A tryptophan sits among leucines on a helix of shikimate kinase from Mucilaginibacter, next to strands bearing further hydrophobic side chains. This protein, possibly one domain of the enzyme, is our target, and the binder is a nanobody.

Target sequence: MKIFIIGFMGCGKTTWGRKLANHLGFEFMDLDHVFEAKAGMPITEYFTANGQDAFREMESSILKETDYPENVVVSTGGGLPCFFDNMTWMNANGQSLYIKLSPKTLAERLDKGKTTRPLF

Starting nanobody: QVQLVESGGGLVQAGGSLKVSCAASGRDFITEWMAWFRQAPGKEREFVSGINQYGRANYADSVKGRFTISRDNTKNTVSLQMDSLKPEDTAVYYCAAFVTLLSGGGVYLGGLYWGQGTQVTVSS

The two are predicted to dock like this:
Amino acid sequence: MKIFIIGFMGCGKTTWGRKLANHLGFEFMDLDHVFEAKAGMPITEYFTANGQDAFREMESSILKETDYPENVVVSTGGGLPCFFDNMTWMNANGQSLYIKLSPKTLAERLDKGKTTRPLF
Amino acid sequence: QVQLVESGGGLVQAGGSLKVSCAASGRDFITEWMAWFRQAPGKEREFVSGINQYGRANYADSVKGRFTISRDNTKNTVSLQMDSLKPEDTAVYYCAAFVTLLSGGGVYLGGLYWGQGTQVTVSS
Repeated sequence: MKIFIIGFMGCGKTTWGRKLANHLGFEFMDLDHVFEAKAGMPITEYFTANGQDAFREMESSILKETDYPENVVVSTGGGLPCFFDNMTWMNANGQSLYIKLSPKTLAERLDKGKTTRPLF
Repeated sequence: QVQLVESGGGLVQAGGSLKVSCAASGRDFITEWMAWFRQAPGKEREFVSGINQYGRANYADSVKGRFTISRDNTKNTVSLQMDSLKPEDTAVYYCAAFVTLLSGGGVYLGGLYWGQGTQVTVSS
């Protein structure tokens, strides 16, 4: 079972994804971390050196070609669902959970640097 | 807060069928994902089936083709129809829900909630 966590930057996908995985008894994986491990550099450096098209192609390949554990919660990059057939692929290969925060709630979090309520 | 209540557990003969249900109740919430887990004596709790708010369902390999999950978003209920039951399906079945809370005009992640479980016993 794969659970893909989808949401905008600043919504706390990695923090909540890790807590969700712990409570389900699933493993946790952050695709941005997988990207950086494969690229051998931070995403910001890769983006600067290679541009958006190359970044999005490698991001999509990492999504589809990673050897996932049997039961895993996967934190996705903020823009990942918008490119290629990534959203279609995630729906065919697991369950997508969209973290829905209102524009008001997101603004409050970004202004104060707070996370939302912890899971559990 | 959100409370989950399971019902429909019981004793059934091997090859039989059983339906378990779970209702989520509380104030100002939306269930994004509802699921069934089970725990047999001496084993870890394992995923059985889950369904998102759009009706997309997933199943553990051990139950595919025998179990059917469904949900009613207006009642915040999830049901698991269990057919062709085996002694290995004997467990406490737990309902889980991933919840969004509505408060003060904001939308917040509520987290994961669990029911107390319902016993399913399959006799040979």

All structures and binding effects here are computed, and none is measured. Residues are numbered sequentially along each chain, without an antibody numbering scheme. Each design is built on the best so far, the parent sequence, and its changes are kept only if predicted binding improves.

We begin with tyrosine in place of the binder's Ala57 and aspartate in place of Leu101. Ala57, in CDR2, grazes target Gln95, while Leu101, in CDR3, has no steady contact. Here the pair sharply lowers predicted binding. No reliable pose emerges, and such sparse original contacts do not explain the loss.

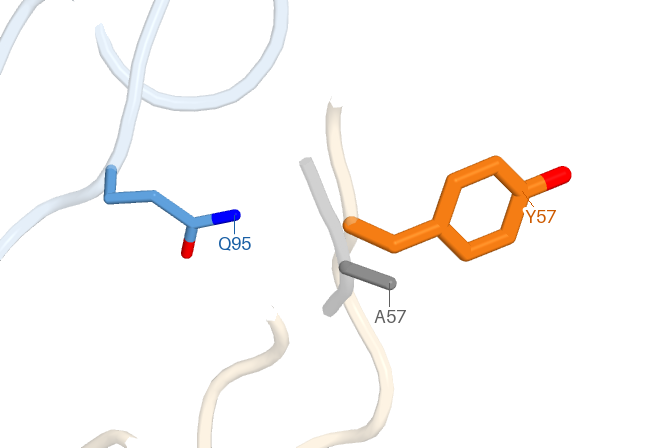
Tyrosine in place of Ala57 near target Gln95, with the old side chain gray, the new one orange and target residues blue. Throughout, dashed lines are the polar contacts of just the one model drawn; the discussion ignores those that don't recur across predictions.

Next comes tyrosine in place of Phe98, a CDR3 residue resting against Leu97 on a target strand. Bearing this substitution, the binder is predicted to bind less strongly. Its placement is uncertain, but the added hydroxyl may be hard to accommodate among hydrophobic neighbors.

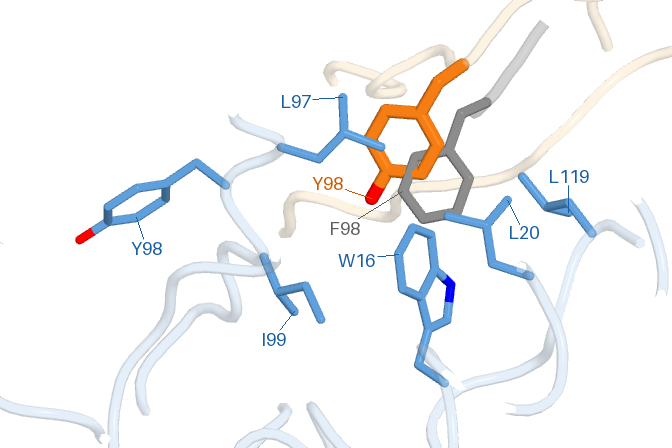
Tyrosine in place of Phe98, with target Trp16, Leu20 and Leu97.

Within CDR3, take lysine in place of Gly105, tryptophan in place of Val107 and aspartate in place of Gly111. The glycines brush target Lys104 and Leu119, respectively, and Val107's backbone hydrogen-bonds to target Thr105. This variant's modelled grip is far looser than before, with no settled pose. Losing two glycines could restrict the loop's shape, though no change is tested alone.

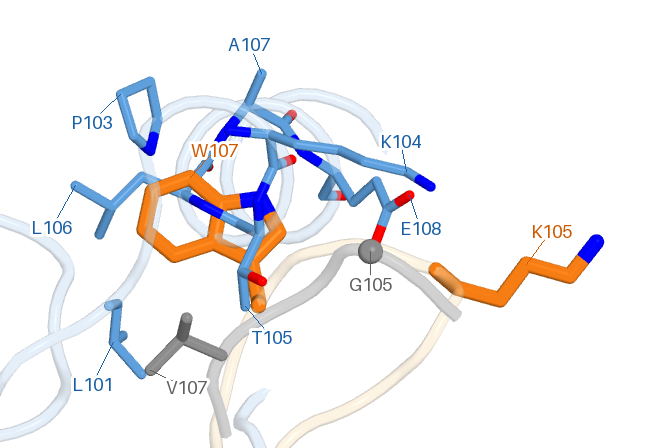
Tryptophan and lysine in place of Val107 and Gly105, laid onto the parent's pose by target Lys104 and Thr105.

Another design has leucine in place of Gly50, serine in place of Asn52 and isoleucine in place of Leu109. The first two, in CDR2, skim target Gln95; Leu109, in CDR3, lies against target Leu119. Together they lower predicted binding. The complex is poorly defined, and crowding at position 50 is one possible cause.

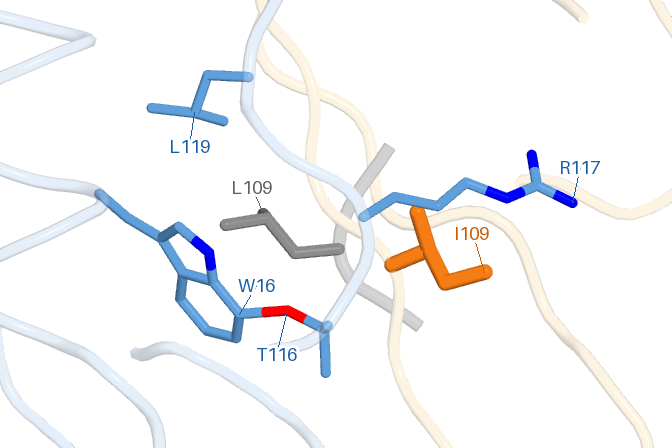
Isoleucine in place of Leu109, overlaid on the parent's pose near target Trp16 and Leu119.

Consider tyrosine in place of Asn58 and asparagine in place of Gly106. Asn58, in CDR2, contacts target Met1 and Gln95, hydrogen-bonding to the latter, while Gly106 grazes target Ser102 and Thr105. So substituted, the binder is expected to bind less strongly. No dependable pose results; either enlarged side chain might fit badly.

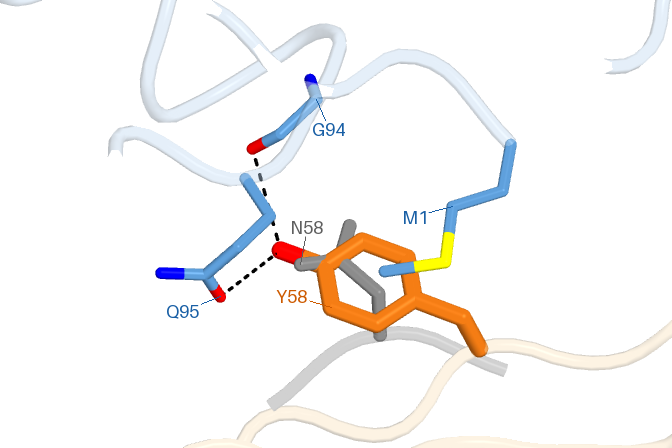
Tyrosine in place of Asn58, beside target Met1 and Gln95.

In CDR2, we have arginine in place of Gly50, which just reaches target Gln95, and serine in place of Ile51, which has no lasting contact. The computed grip is much looser, and the pose is unresolved. Arginine may be too large, or losing isoleucine may unsettle the nanobody's own packing.

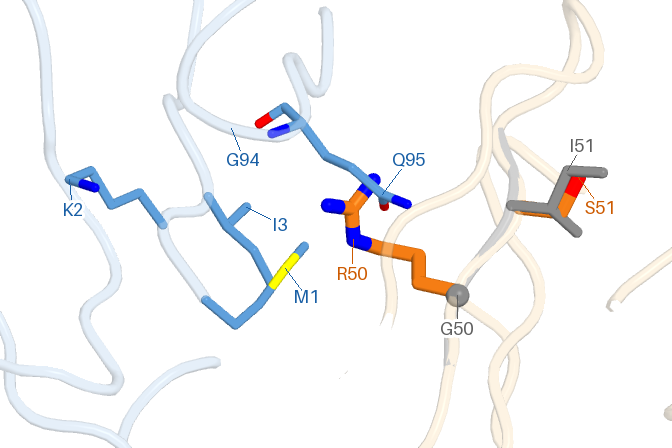
Arginine and serine in place of Gly50 and Ile51, set on the parent's pose near target Met1, Lys2 and Gln95.

Now take threonine in place of Glu32 and proline in place of Gly105. Glu32, in CDR1, forms a salt bridge with target Lys100, and Gly105 brushes target Lys104. Here predicted binding falls steeply, leaving no trustworthy pose. Threonine cannot supply the charge and proline constrains the backbone, so either could be responsible.

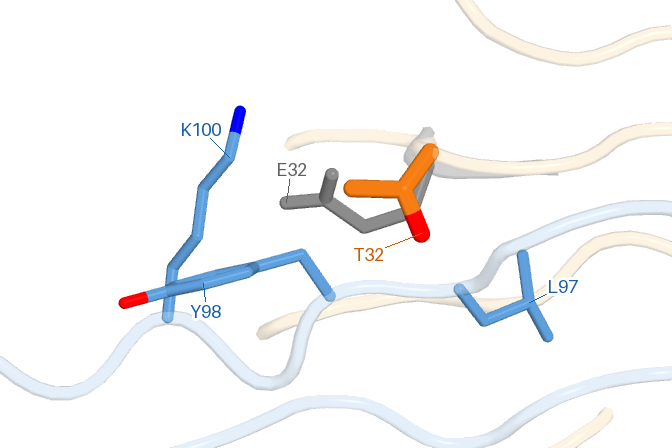
Threonine in place of Glu32, laid onto the parent's pose by target Leu97, Tyr98 and Lys100.

Glutamate in place of Gln53 comes paired with tryptophan in place of Phe98. Gln53, in CDR2, has no steady partner, whereas Phe98 meets target Leu97. With both, the binder is predicted to bind less strongly. Its position is unclear; as with tyrosine, a bigger, more polar ring may suit position 98 poorly.

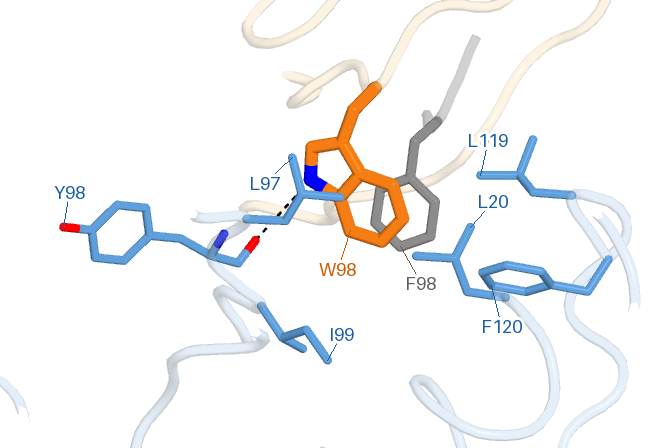
Tryptophan in place of Phe98, with target Leu20, Leu97 and Phe120.

Next is aspartate in place of Ser103, a CDR3 residue with no regular target contact. The variant's predicted grip is tighter, and it becomes the parent sequence. Aspartate makes no steady contact either, so contacts do not explain the gain. An effect on loop shape or longer-range attraction to target lysines is conceivable.

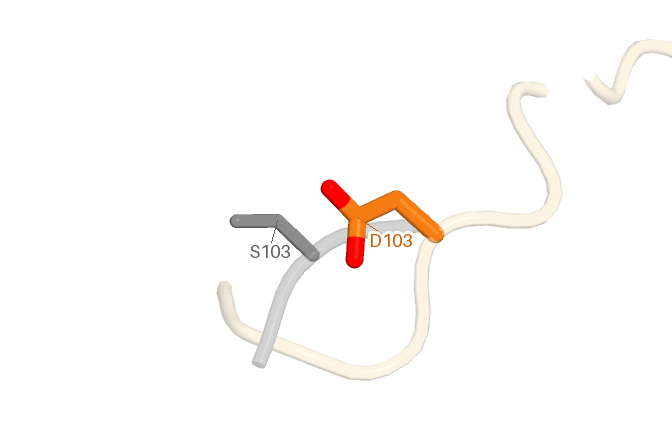
Aspartate in place of Ser103, with no target residue close enough to draw.

In CDR1, consider glutamine in place of Trp33, whose ring lies against target Met1, Ile3, Leu24 and Gln95. Here the change greatly lowers computed binding. No convincing pose is found, and a polar amide is probably a poor cover for this largely hydrophobic patch.

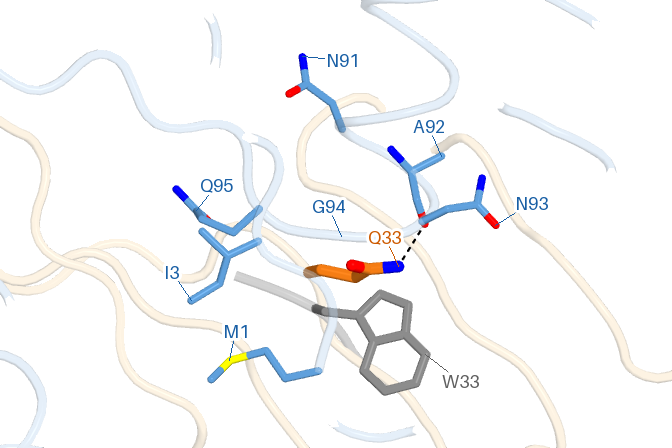
Glutamine in place of Trp33, near target Met1, Ile3 and Gln95.

Back in CDR3, we have leucine in place of Thr100 and isoleucine in place of Leu101. Thr100 has no steady contact, but in this parent Leu101 leans on target Leu119. Bearing these substitutions, the binder is expected to bind far less strongly. The pose is uncertain; moving the side-chain branch points may disturb the loop.

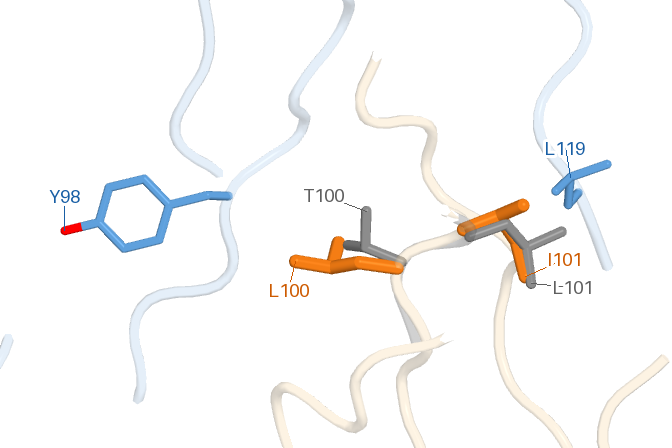
Leucine and isoleucine in place of Thr100 and Leu101, overlaid on the parent's pose by target Tyr98 and Leu119.

Take methionine in place of Phe98, which now touches both Trp16 and Leu97 of the target. The modelled grip is far looser, without a well-defined pose. Methionine is hydrophobic too, so shape or rigidity probably matters here as well.

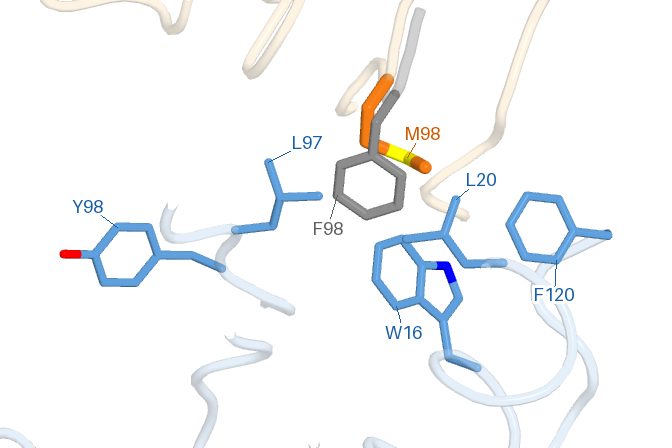
Methionine in place of Phe98, with target Trp16, Leu20 and Leu97.

Now come isoleucine in place of Trp33 and serine in place of Asn58. Trp33 covers target Met1, Ile3, Leu24 and Gln95, and Asn58 rests on Met1. Here the pair raises predicted binding, giving a new parent sequence. The pose shifts: Ile33 meets target Gln95 and Leu97, and Ser58 stays on Met1. The binder's Arg56 gains packing on target Ala92, a hydrogen bond to that residue's backbone, and another from its own backbone to Gln95. Binder residues Phe98, Leu101 and Leu112 lose touch with Trp16, Leu119 and Leu24, respectively. Smaller side chains may let the nanobody reseat while position 33 stays hydrophobic, though neither change can claim the credit alone.

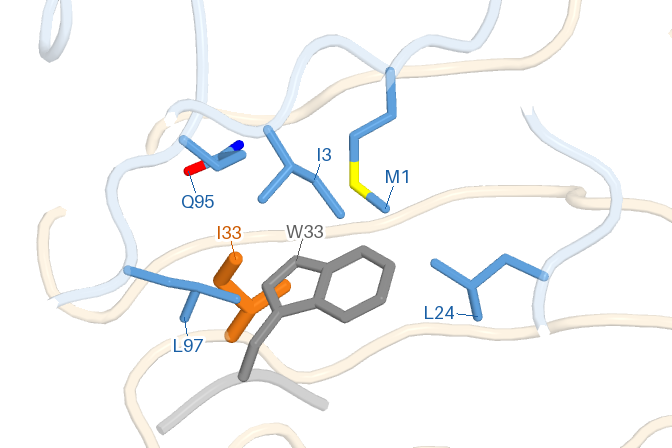
Isoleucine in place of Trp33, with target Ile3, Gln95 and Leu97.

On this parent, consider histidine in place of Gly50, which grazes target Met1 and Gln95. With this substitution, the binder is predicted to bind far less strongly. It finds no reliable pose. Taken with the leucine and arginine designs, this suggests little room at position 50.

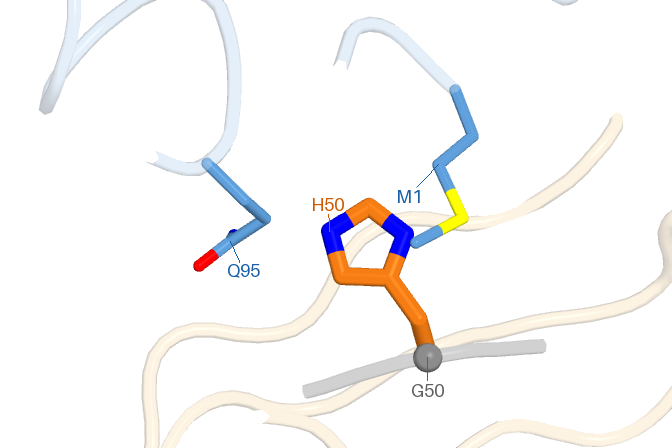
Histidine in place of Gly50, beside target Met1 and Gln95.

Another CDR3 design has lysine in place of Leu109, tyrosine in place of Leu112 and arginine in place of Tyr113. On the target, Leu109 now contacts Trp16, Ile99 and Leu101, Leu112 contacts His23, and Tyr113 brushes Arg117. The expected grip is much looser, and the pose is unsettled. Positive charges beside hydrophobic residues and an arginine could be costly, but the effects cannot be separated.

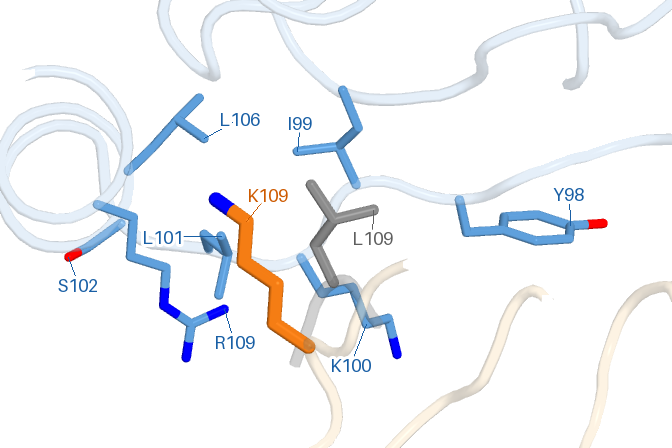
Lysine in place of Leu109, laid onto the parent's pose near target Ile99, Leu101 and Arg109.

Next are aspartate in place of Phe98 and phenylalanine in place of Leu109. Phe98 nestles among target Ile3, Leu20, Leu24 and Leu97, and Leu109 against target Trp16, Ile99 and Leu101. Here computed binding drops sharply, with no credible pose. Burying a carboxylate among those leucines is a likely penalty, although the new ring may contribute.

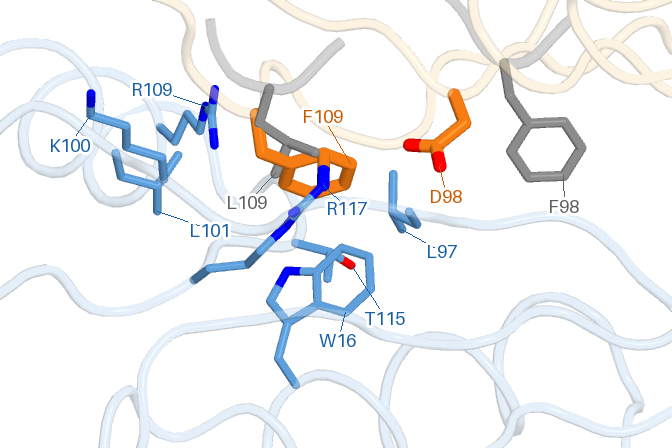
Aspartate and phenylalanine in place of Phe98 and Leu109, with target Trp16, Leu97 and Leu101.

Consider isoleucine in place of Gln53, isoleucine in place of Phe98 and tyrosine in place of Val107. Gln53 has no steady contact, Phe98 sits among target Ile3, Leu20, Leu24 and Leu97, and Val107 touches target Lys100. Bearing all three, the binder is predicted to bind more strongly, and they are kept. Ile53 has no regular partner, Tyr107 stays on Lys100, and Ile98 packs against Trp16, Leu20 and Leu97. The binder's Ile33 gains target Ile3 and its Leu112 gains Leu20 and Leu24, while its Trp114 loses packing and a hydrogen bond with His23. A compact, branched residue at 98 may let its neighbors settle closer, but no design isolates that change.

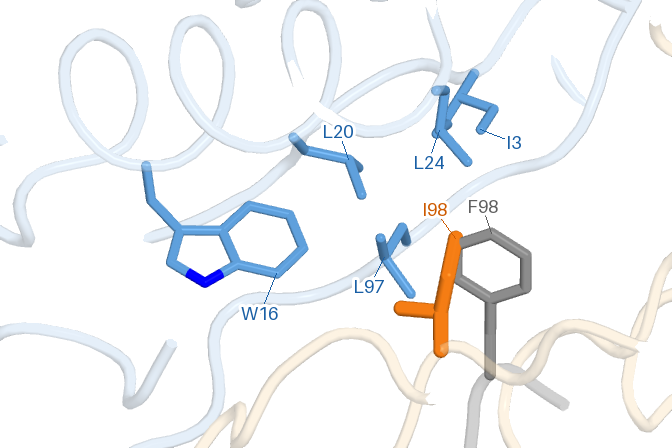
Isoleucine in place of Phe98, among target Ile3, Trp16, Leu20, Leu24 and Leu97.

That design is the best overall, with a confidently modelled interface and predicted binding far stronger than the start's. It carries Ile33, Ile53, Ser58, Ile98, Asp103 and Tyr107.

Final nanobody: QVQLVESGGGLVQAGGSLKVSCAASGRDFITEIMAWFRQAPGKEREFVSGINIYGRASYADSVKGRFTISRDNTKNTVSLQMDSLKPEDTAVYYCAAIVTLLDGGGYYLGGLYWGQGTQVTVSS

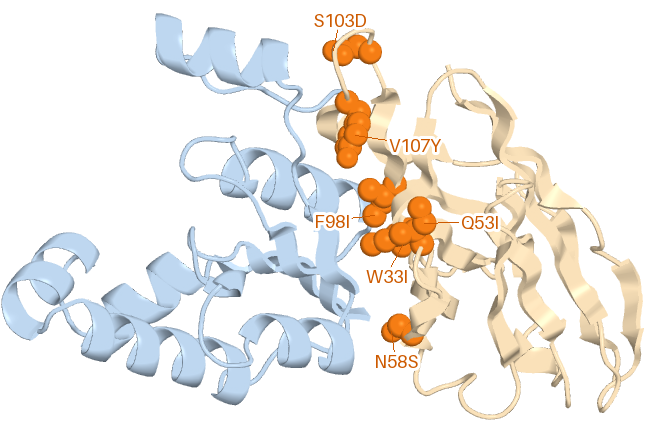
The final complex, with the target pale blue, the binder pale orange and side chains that differ from the start as orange spheres.

The predictions favor a binder that covers the target's hydrophobic face with well-fitted, nonpolar side chains. Binder Ile98, Leu109 and Leu112 share target Trp16, Leu20, His23, Leu24, Leu97, Ile99 and Phe120, while Ile33 covers Ile3. Framework residues Phe37, Phe47 and Trp114 add aromatic packing across target Met1, Leu24 and Phe26.

At the rim, the models favor hydrogen-bonding groups, with binder Asn52 and Arg56 engaging target Gln95 and Arg56 also reaching the backbone of Asn91. Small Ser58 meets target Met1, and Tyr107 lies against Lys100. Binder Glu32 ends up packing on Leu97, so its starting salt bridge appears dispensable, and Asp61 sits near target Glu70, a possible repulsion left untested.

The predictions argue against bulk at binder position 50, glutamine at 33, and tyrosine or methionine at 98. With less certainty, because these changes come in combinations, they also discourage tryptophan at 98, charge at 98 or 109, and replacing the CDR3 glycines at 105, 106 and 111.